The binder covers a surface on a flavin reductase family protein from Actinomycetes, where a patch of alanine, cysteine and phenylalanine side chains is bordered by arginines and by loops rich in serine and threonine. All structures and binding effects described here come from computation, and none is an experimental result.

Target sequence: MVKTMATSAQHPPGAPAWAPAPAPAPAELDAGTLRQAFGAYPTGVVAISALRGNEPVGFAASSFVSISLQPPMAAVSVARTSTTWPLLAEASVLGLSVLSHGQGALCRRLASRDGNRFDGVSWQPTAEGAVLIEDAALWLTARVNAVYDGGDHEIVLMELLTAELFSGVEPLVFHTSQFRELIPHG

Starting minibinder, 64 residues: GDDDLLDEAEDLYEELMRDGGDEADIAELQDLIQGVAGEAEDPQIMYNFMQRFVEKLREKRRRQ

Structure prediction before any mutation:
Amino acid sequence: MVKTMATSAQHPPGAPAWAPAPAPAPAELDAGTLRQAFGAYPTGVVAISALRGNEPVGFAASSFVSISLQPPMAAVSVARTSTTWPLLAEASVLGLSVLSHGQGALCRRLASRDGNRFDGVSWQPTAEGAVLIEDAALWLTARVNAVYDGGDHEIVLMELLTAELFSGVEPLVFHTSQFRELIPHG
Amino acid sequence: GDDDLLDEAEDLYEELMRDGGDEADIAELQDLIQGVAGEAEDPQIMYNFMQRFVEKLREKRRRQ
Repeated sequence: MVKTMATSAQHPPGAPAWAPAPAPAPAELDAGTLRQAFGAYPTGVVAISALRGNEPVGFAASSFVSISLQPPMAAVSVARTSTTWPLLAEASVLGLSVLSHGQGALCRRLASRDGNRFDGVSWQPTAEGAVLIEDAALWLTARVNAVYDGGDHEIVLMELLTAELFSGVEPLVFHTSQFRELIPHG
Repeated sequence: GDDDLLDEAEDLYEELMRDGGDEADIAELQDLIQGVAGEAEDPQIMYNFMQRFVEKLREKRRRQ
């Protein structure tokens, strides 16, 4: 005789063994669960960078979001543990480079704990000291407008100053922890 | 633990160290674990790279 019942913890006392189990409780929202869940939302990657002295400093973020058209604004969230953001926060103008599909290795280096990884990277400064990474899909320059509390992150609101779109350059896209290749629709 | 992927990555690291695994794989896994569990510029990006790398290691093991 095959039992169709779940464990006794899934059935109220006195319920027949064949009765459907109660609905599962909602999953606990720990860091691992949230990281996996956030991976279901497809994102690009932006490199945020500027000169400090004569050297480029920057990091990569997957949290870029458009905020406003008038005034032109965007935001990123920055981990409070970032050792690079405090250096960039001193810059008057920041470069924002939306990375292209071929820039996964650069993304890896700029997201890590240890490093200004600009060796071998083609980049150019602006007169204001922003750093823009060559071969990107989009260049923006920006100025910090405000910083808000975001728990273990800060939300950095920026006014956009310039934009240059590179038509035909495919972006780097994350989804489910994989880089995705975009296929034209239709 | 509550972060199954991080736990799996740590277990794979210890297994590779014990069994004489590829030095490049050991170093990459160590760096990814530290990036997710410690300080990183963007922990979500580091978590995504760890997930890809663990899957690569799983695939290597299935072929052996």

The binder's third helix lies over the nonpolar patch, with I45 against target V45, A60, A61, S62, C107, A111 and F174, and F49 against target C107, R108, F174 and F179. From the preceding loop, binder E41 hydrogen bonds to target S82 and T84. Binder E28 and D31, in the second helix, form salt bridges with target R108, while binder D3 pairs with target R35.

Every mutation is in the binder. Each mutant is compared with the parent, the best design so far, which stays in place until a mutant improves on it.

Q44Y with I45S is predicted to weaken binding greatly. In the parent's third helix, Q44 hydrogen bonds to the backbone of target R35, and I45 rests on the nonpolar patch. The mutant cannot be placed reliably on the target. A small, polar serine probably covers the patch poorly, though the tyrosine may share the blame.

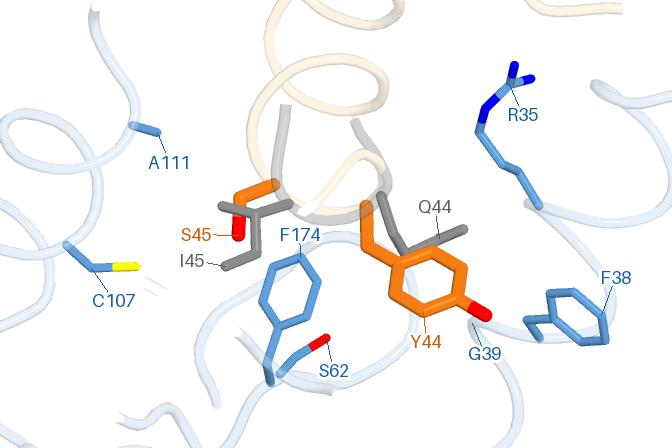
Q44Y and I45S near target R35, S62, C107, A111 and F174, with old side chains gray, new ones orange and target residues blue. Throughout, dashed lines are the polar contacts of just the one model drawn; the discussion ignores those that don't recur across predictions.

The M46R, F49Y mutant is a poorer predicted binder. M46 in the third helix lies against target R108, A111 and S112, and F49 also meets R108. The mutant's pose is uncertain. An arginine could be repelled by target R108, and a tyrosine hydroxyl could be awkward among nonpolar neighbors.

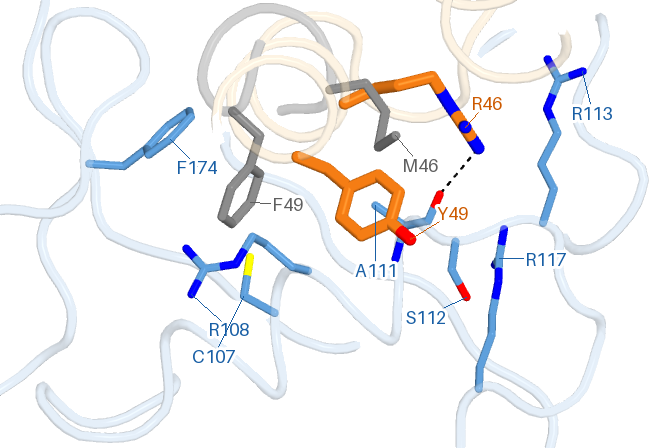
M46R and F49Y beside target C107, R108, A111, S112 and F174.

With P43S and Q44Y, predicted binding is reduced. P43 begins the third helix and touches target A79, and Q44 engages target R35. No dependable placement emerges for the mutant. Q44Y has now appeared in two poorer mutants, but never alone, and losing the rigid proline could also loosen the start of the helix.

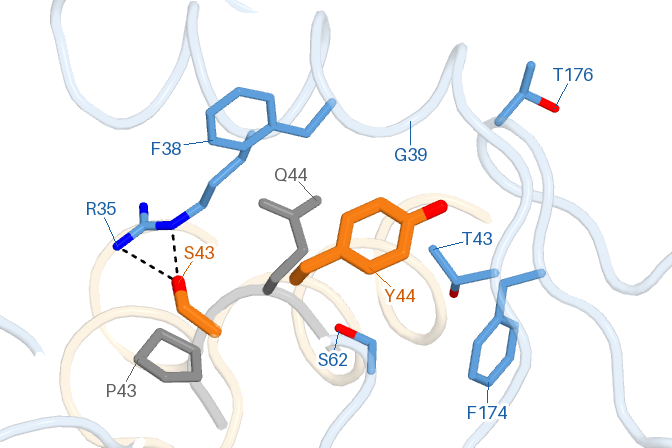
P43S and Q44Y with target R35, F38, S62 and F174.

D3Q plus F49L is predicted to weaken binding. Glutamine lacks the charge that pairs binder D3 with target R35, and leucine offers no aromatic ring to target F174 and F179. Either loss could matter, but the mutant's position is too uncertain to read new contacts from it.

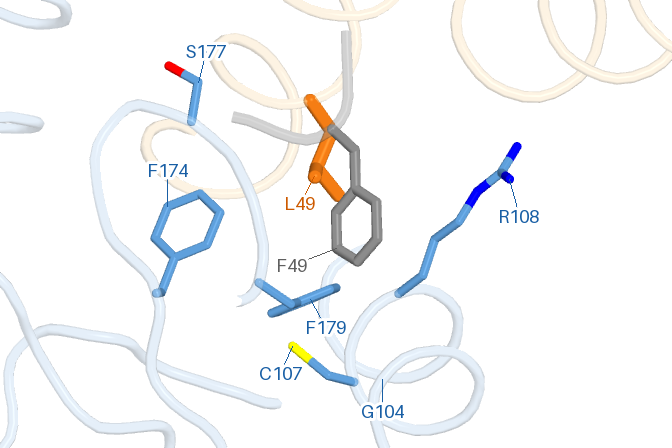
F49L among target C107, R108, F174 and F179.

D2S with Q51Y gives a better predicted binder. Near the binder's N terminus, D2 sits close to the like charge of target D30, whereas serine only grazes that residue and plausibly relieves the repulsion. In the third helix, Y51 keeps the glutamine's contact with target S177 but not its hydrogen bond. Binder D31 and Q34 now reach target R113, while E41 and D42 lose backbone hydrogen bonds to target A111. Neither mutation can be credited separately, and both enter the new parent.

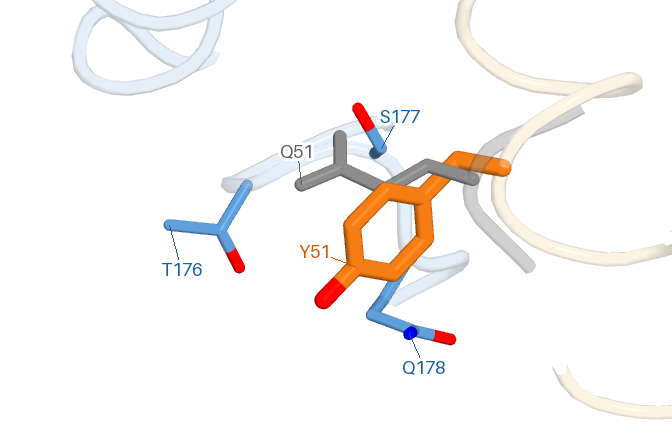
Q51Y next to target T176, S177 and Q178.

For D3H with D42E, predicted binding is reduced. Histidine gives up the salt bridge to target R35 and finds no lasting partner. In the loop before the third helix, D42 hydrogen bonds to the side chain and backbone of target S62, but the longer glutamate retains only the contact with target A61. Both positions lose polar interactions, so either may account for the drop.

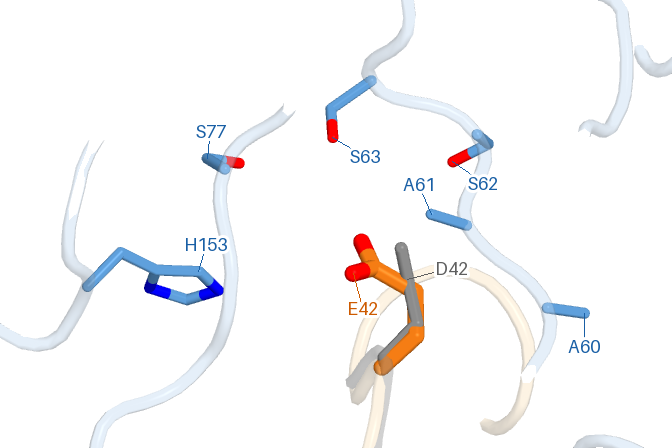
D42E alongside target A60, A61, S62 and S63.

The Q34R, P43V mutant is a much poorer predicted binder. Q34 in the second helix hydrogen bonds to target R113, while arginine makes no stable contact, possibly because the positive charges repel. At binder position 43, valine meets target R35 instead of A79 and H153. Binder E39 also loses its salt bridge with target R113, suggesting that the loop has shifted.

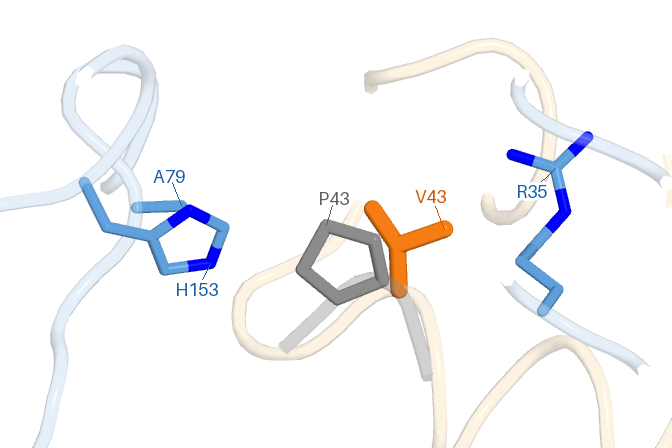
P43V with target R35, A79 and H153.

E28L and G38Y together are predicted to weaken binding sharply. Leucine still touches target R108 but cannot reproduce the glutamate's salt bridge. In the binder loop, the backbone hydrogen bond from position 38 moves from target T81 to R113, which loses its contacts with binder D31 and Q34. Glycine may allow a loop shape that tyrosine resists, although the lost charge could matter as much.

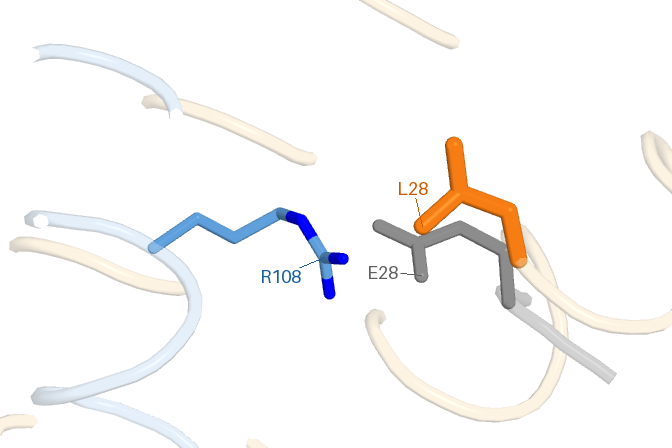
E28L beside target R108.

D42S with R52Q leaves predicted binding essentially unchanged. Serine trades the aspartate's hydrogen bonds with target S62 for one to the backbone of target A60, and touches target A111. In the third helix, Q52 keeps the arginine's contact with target F179 and adds a hydrogen bond to the backbone of target S177. The mutations may each be neutral or may offset each other, and the parent is retained.

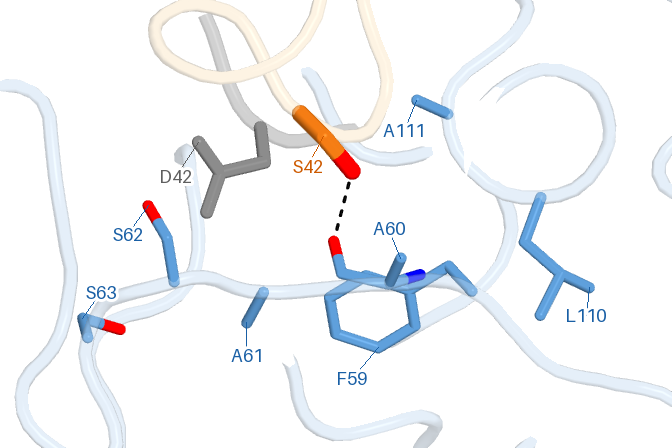
D42S near target A60, A61, S62 and A111.

Combining E28Y and R52A yields a poorer predicted binder. Tyrosine lies against target R108 and hydrogen bonds to it, but the salt bridge is gone. Alanine no longer reaches target F179, and binder E55 loses its hydrogen bond to target Q178. The tyrosine's new contacts apparently do not make up for these losses.

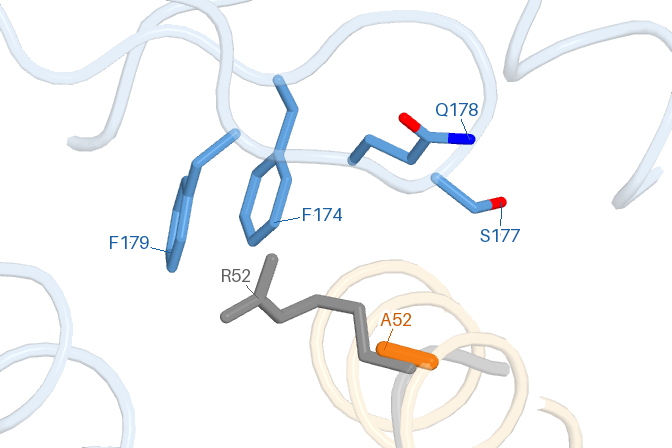
R52A with target F174, S177, Q178 and F179.

With D42M and Y51H, predicted binding is greatly reduced. Methionine cannot replace the aspartate's hydrogen bonds to target S62, and histidine presents a smaller ring where Y51 rests on target S177. A long side chain may fit poorly at binder position 42, but the mutant has no trustworthy pose to confirm this.

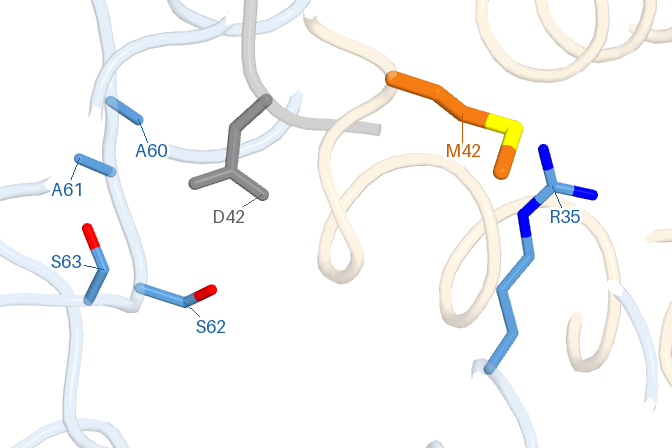
D42M laid onto the parent's pose, near target R35, A60, A61 and S62.

E39D paired with F49V is predicted to weaken binding substantially. In the loop, aspartate preserves the glutamate's salt bridge and backbone hydrogen bond to target R113. Valine keeps only target R108 from the phenylalanine's partners, abandoning C107, F174 and F179. That missing nonpolar contact seems the likelier cause, though binder D31 and Q34 also let go of target R113.

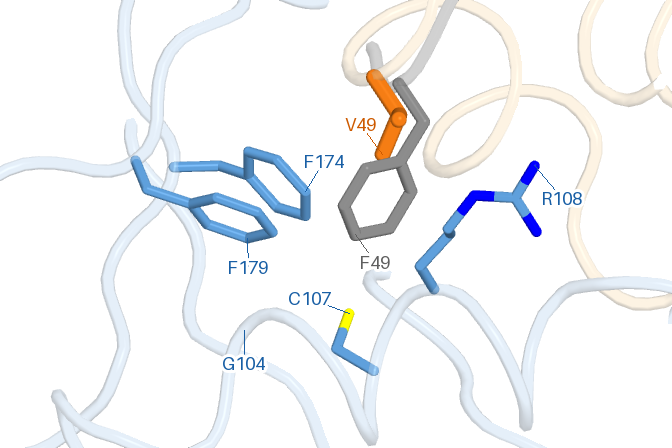
F49V among target C107, R108, F174 and F179.

For D31S with R52Q, predicted binding is improved. Serine replaces the second helix's D31 salt bridge with a hydrogen bond to the same target R108, and binder L32 now settles against that arginine. Q52 again bonds to the backbone of target S177 while touching target F179. Target R113 gains a hydrogen bond from the backbone of binder G38, but loses its bond to Q34 and salt bridge to E39. R52Q brought no net gain beside D42S, so the accompanying mutation appears to matter. D31S and R52Q are both carried forward.

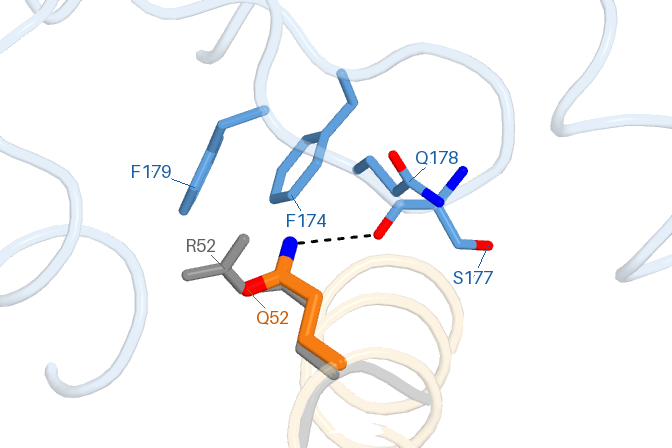
R52Q beside target F174, S177, Q178 and F179.

The Y51G, Q52E mutant is a poorer predicted binder than this parent. Glycine scarcely reaches target S177, where the tyrosine rested. Glutamate still touches target F179, but bonds to the backbone of target S177 through its own backbone. Binder P43 also leaves target A79. Glycine tends to destabilize helices, which may add to the cost of removing the ring.

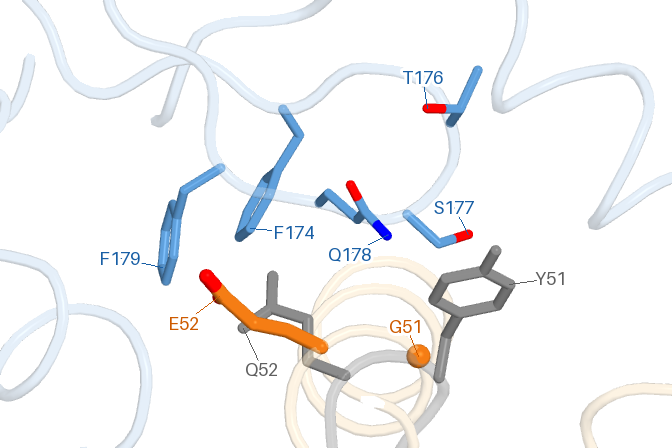
Y51G and Q52E with target T176, S177, Q178 and F179.

A40F with Q52R is predicted to weaken binding greatly. Loop residue A40 only brushes target T81, S82, A111 and R113, and phenylalanine makes similarly faint contacts with a mostly different set. Arginine stays against target F179 but lacks the hydrogen bond to target S177. Binder G38 and E41 lose their hydrogen bonds to target R113 and T83, respectively, so the bulky ring may be displacing the loop.

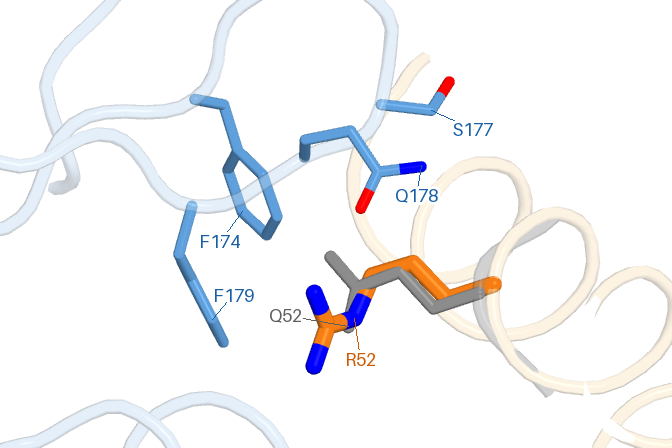
Q52R near target F174, S177, Q178 and F179.

D4P with E39N is predicted to strengthen binding. In this parent, E39 makes only glancing contact with target R113, whereas asparagine hydrogen bonds to it. Position 4, in the binder's first helix, has no persistent target contact before or after, so the contacts do not explain any contribution from proline. The new hydrogen bond is a plausible but unisolated cause, and both mutations join the parent.

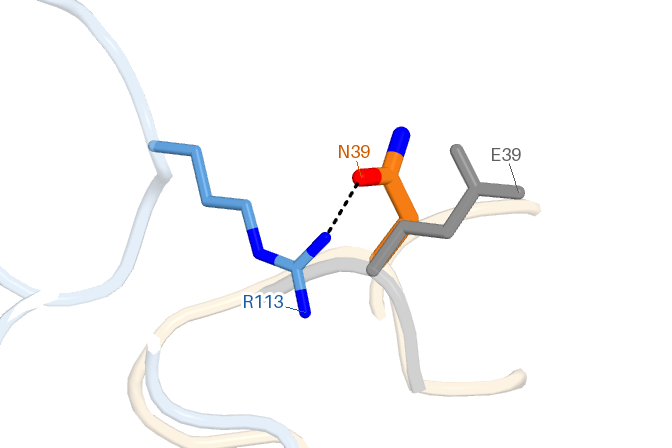
E39N next to target R113.

With A40W and Q52L, predicted binding is sharply reduced. Tryptophan presses against target R113, which alanine only skimmed, and binder G38 and N39 lose their hydrogen bonds to that arginine. The loop makes new backbone bonds to target A79, T81 and H153, suggesting a rearrangement. Leucine keeps the contact with target F179, but its side chain cannot hydrogen bond to target S177.

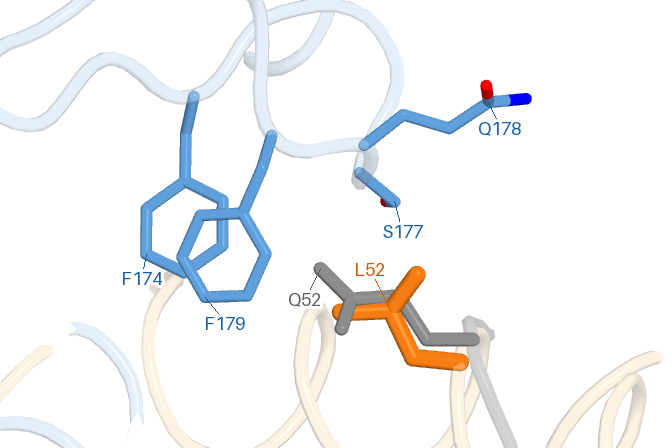
Q52L with target F174, S177, Q178 and F179.

The best design overall carries D2S, D4P, D31S, E39N, Q51Y and R52Q. It is a far better predicted binder than the starting design, and its interface is modelled with confidence.

Final sequence: GSDPLLDEAEDLYEELMRDGGDEADIAELQSLIQGVAGNAEDPQIMYNFMYQFVEKLREKRRRQ

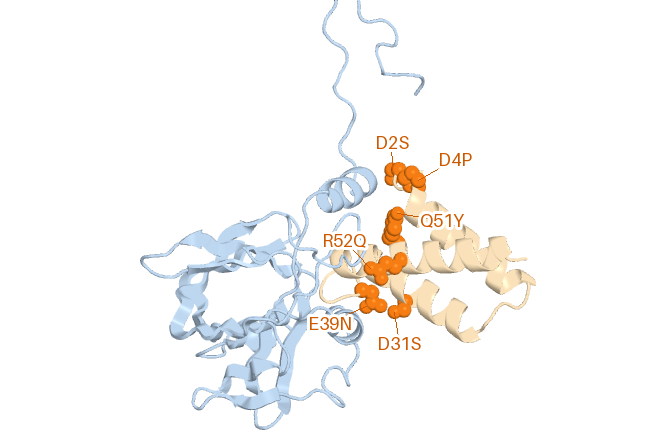
The whole final complex, with the target pale blue, the binder pale orange and side chains that differ from the start as orange spheres.

The predictions favor a nonpolar core on the binder's third helix, with I45 over target A60, A61, C107, A111 and F174, M46 against target R108 and A111, and F49 reaching target F174 and F179. Mutants with serine at 45, arginine at 46, or tyrosine, leucine or valine at 49 all fare worse, as do those replacing P43. Further along, the favored pair is tyrosine at 51 and glutamine at 52, which both touches target F179 and bonds to the backbone of target S177. Because mutations come in pairs, each single preference remains an inference.

Around that core, the predictions favor partners for the target's arginines: an acid at binder position 3 for R35, an acid at 28 and a small polar residue at 31 for R108, and asparagine at 39 for R113. A neutral residue suits binder position 2, beside target D30. The binder loop does best with glycine at 38, alanine at 40 and a short polar side chain at 42, leaving E41 to bond with target S82, T83, T84 and R117. The changes to avoid are bulk in that loop, removal of the acids at 3 and 28, and smaller or more polar side chains in the core.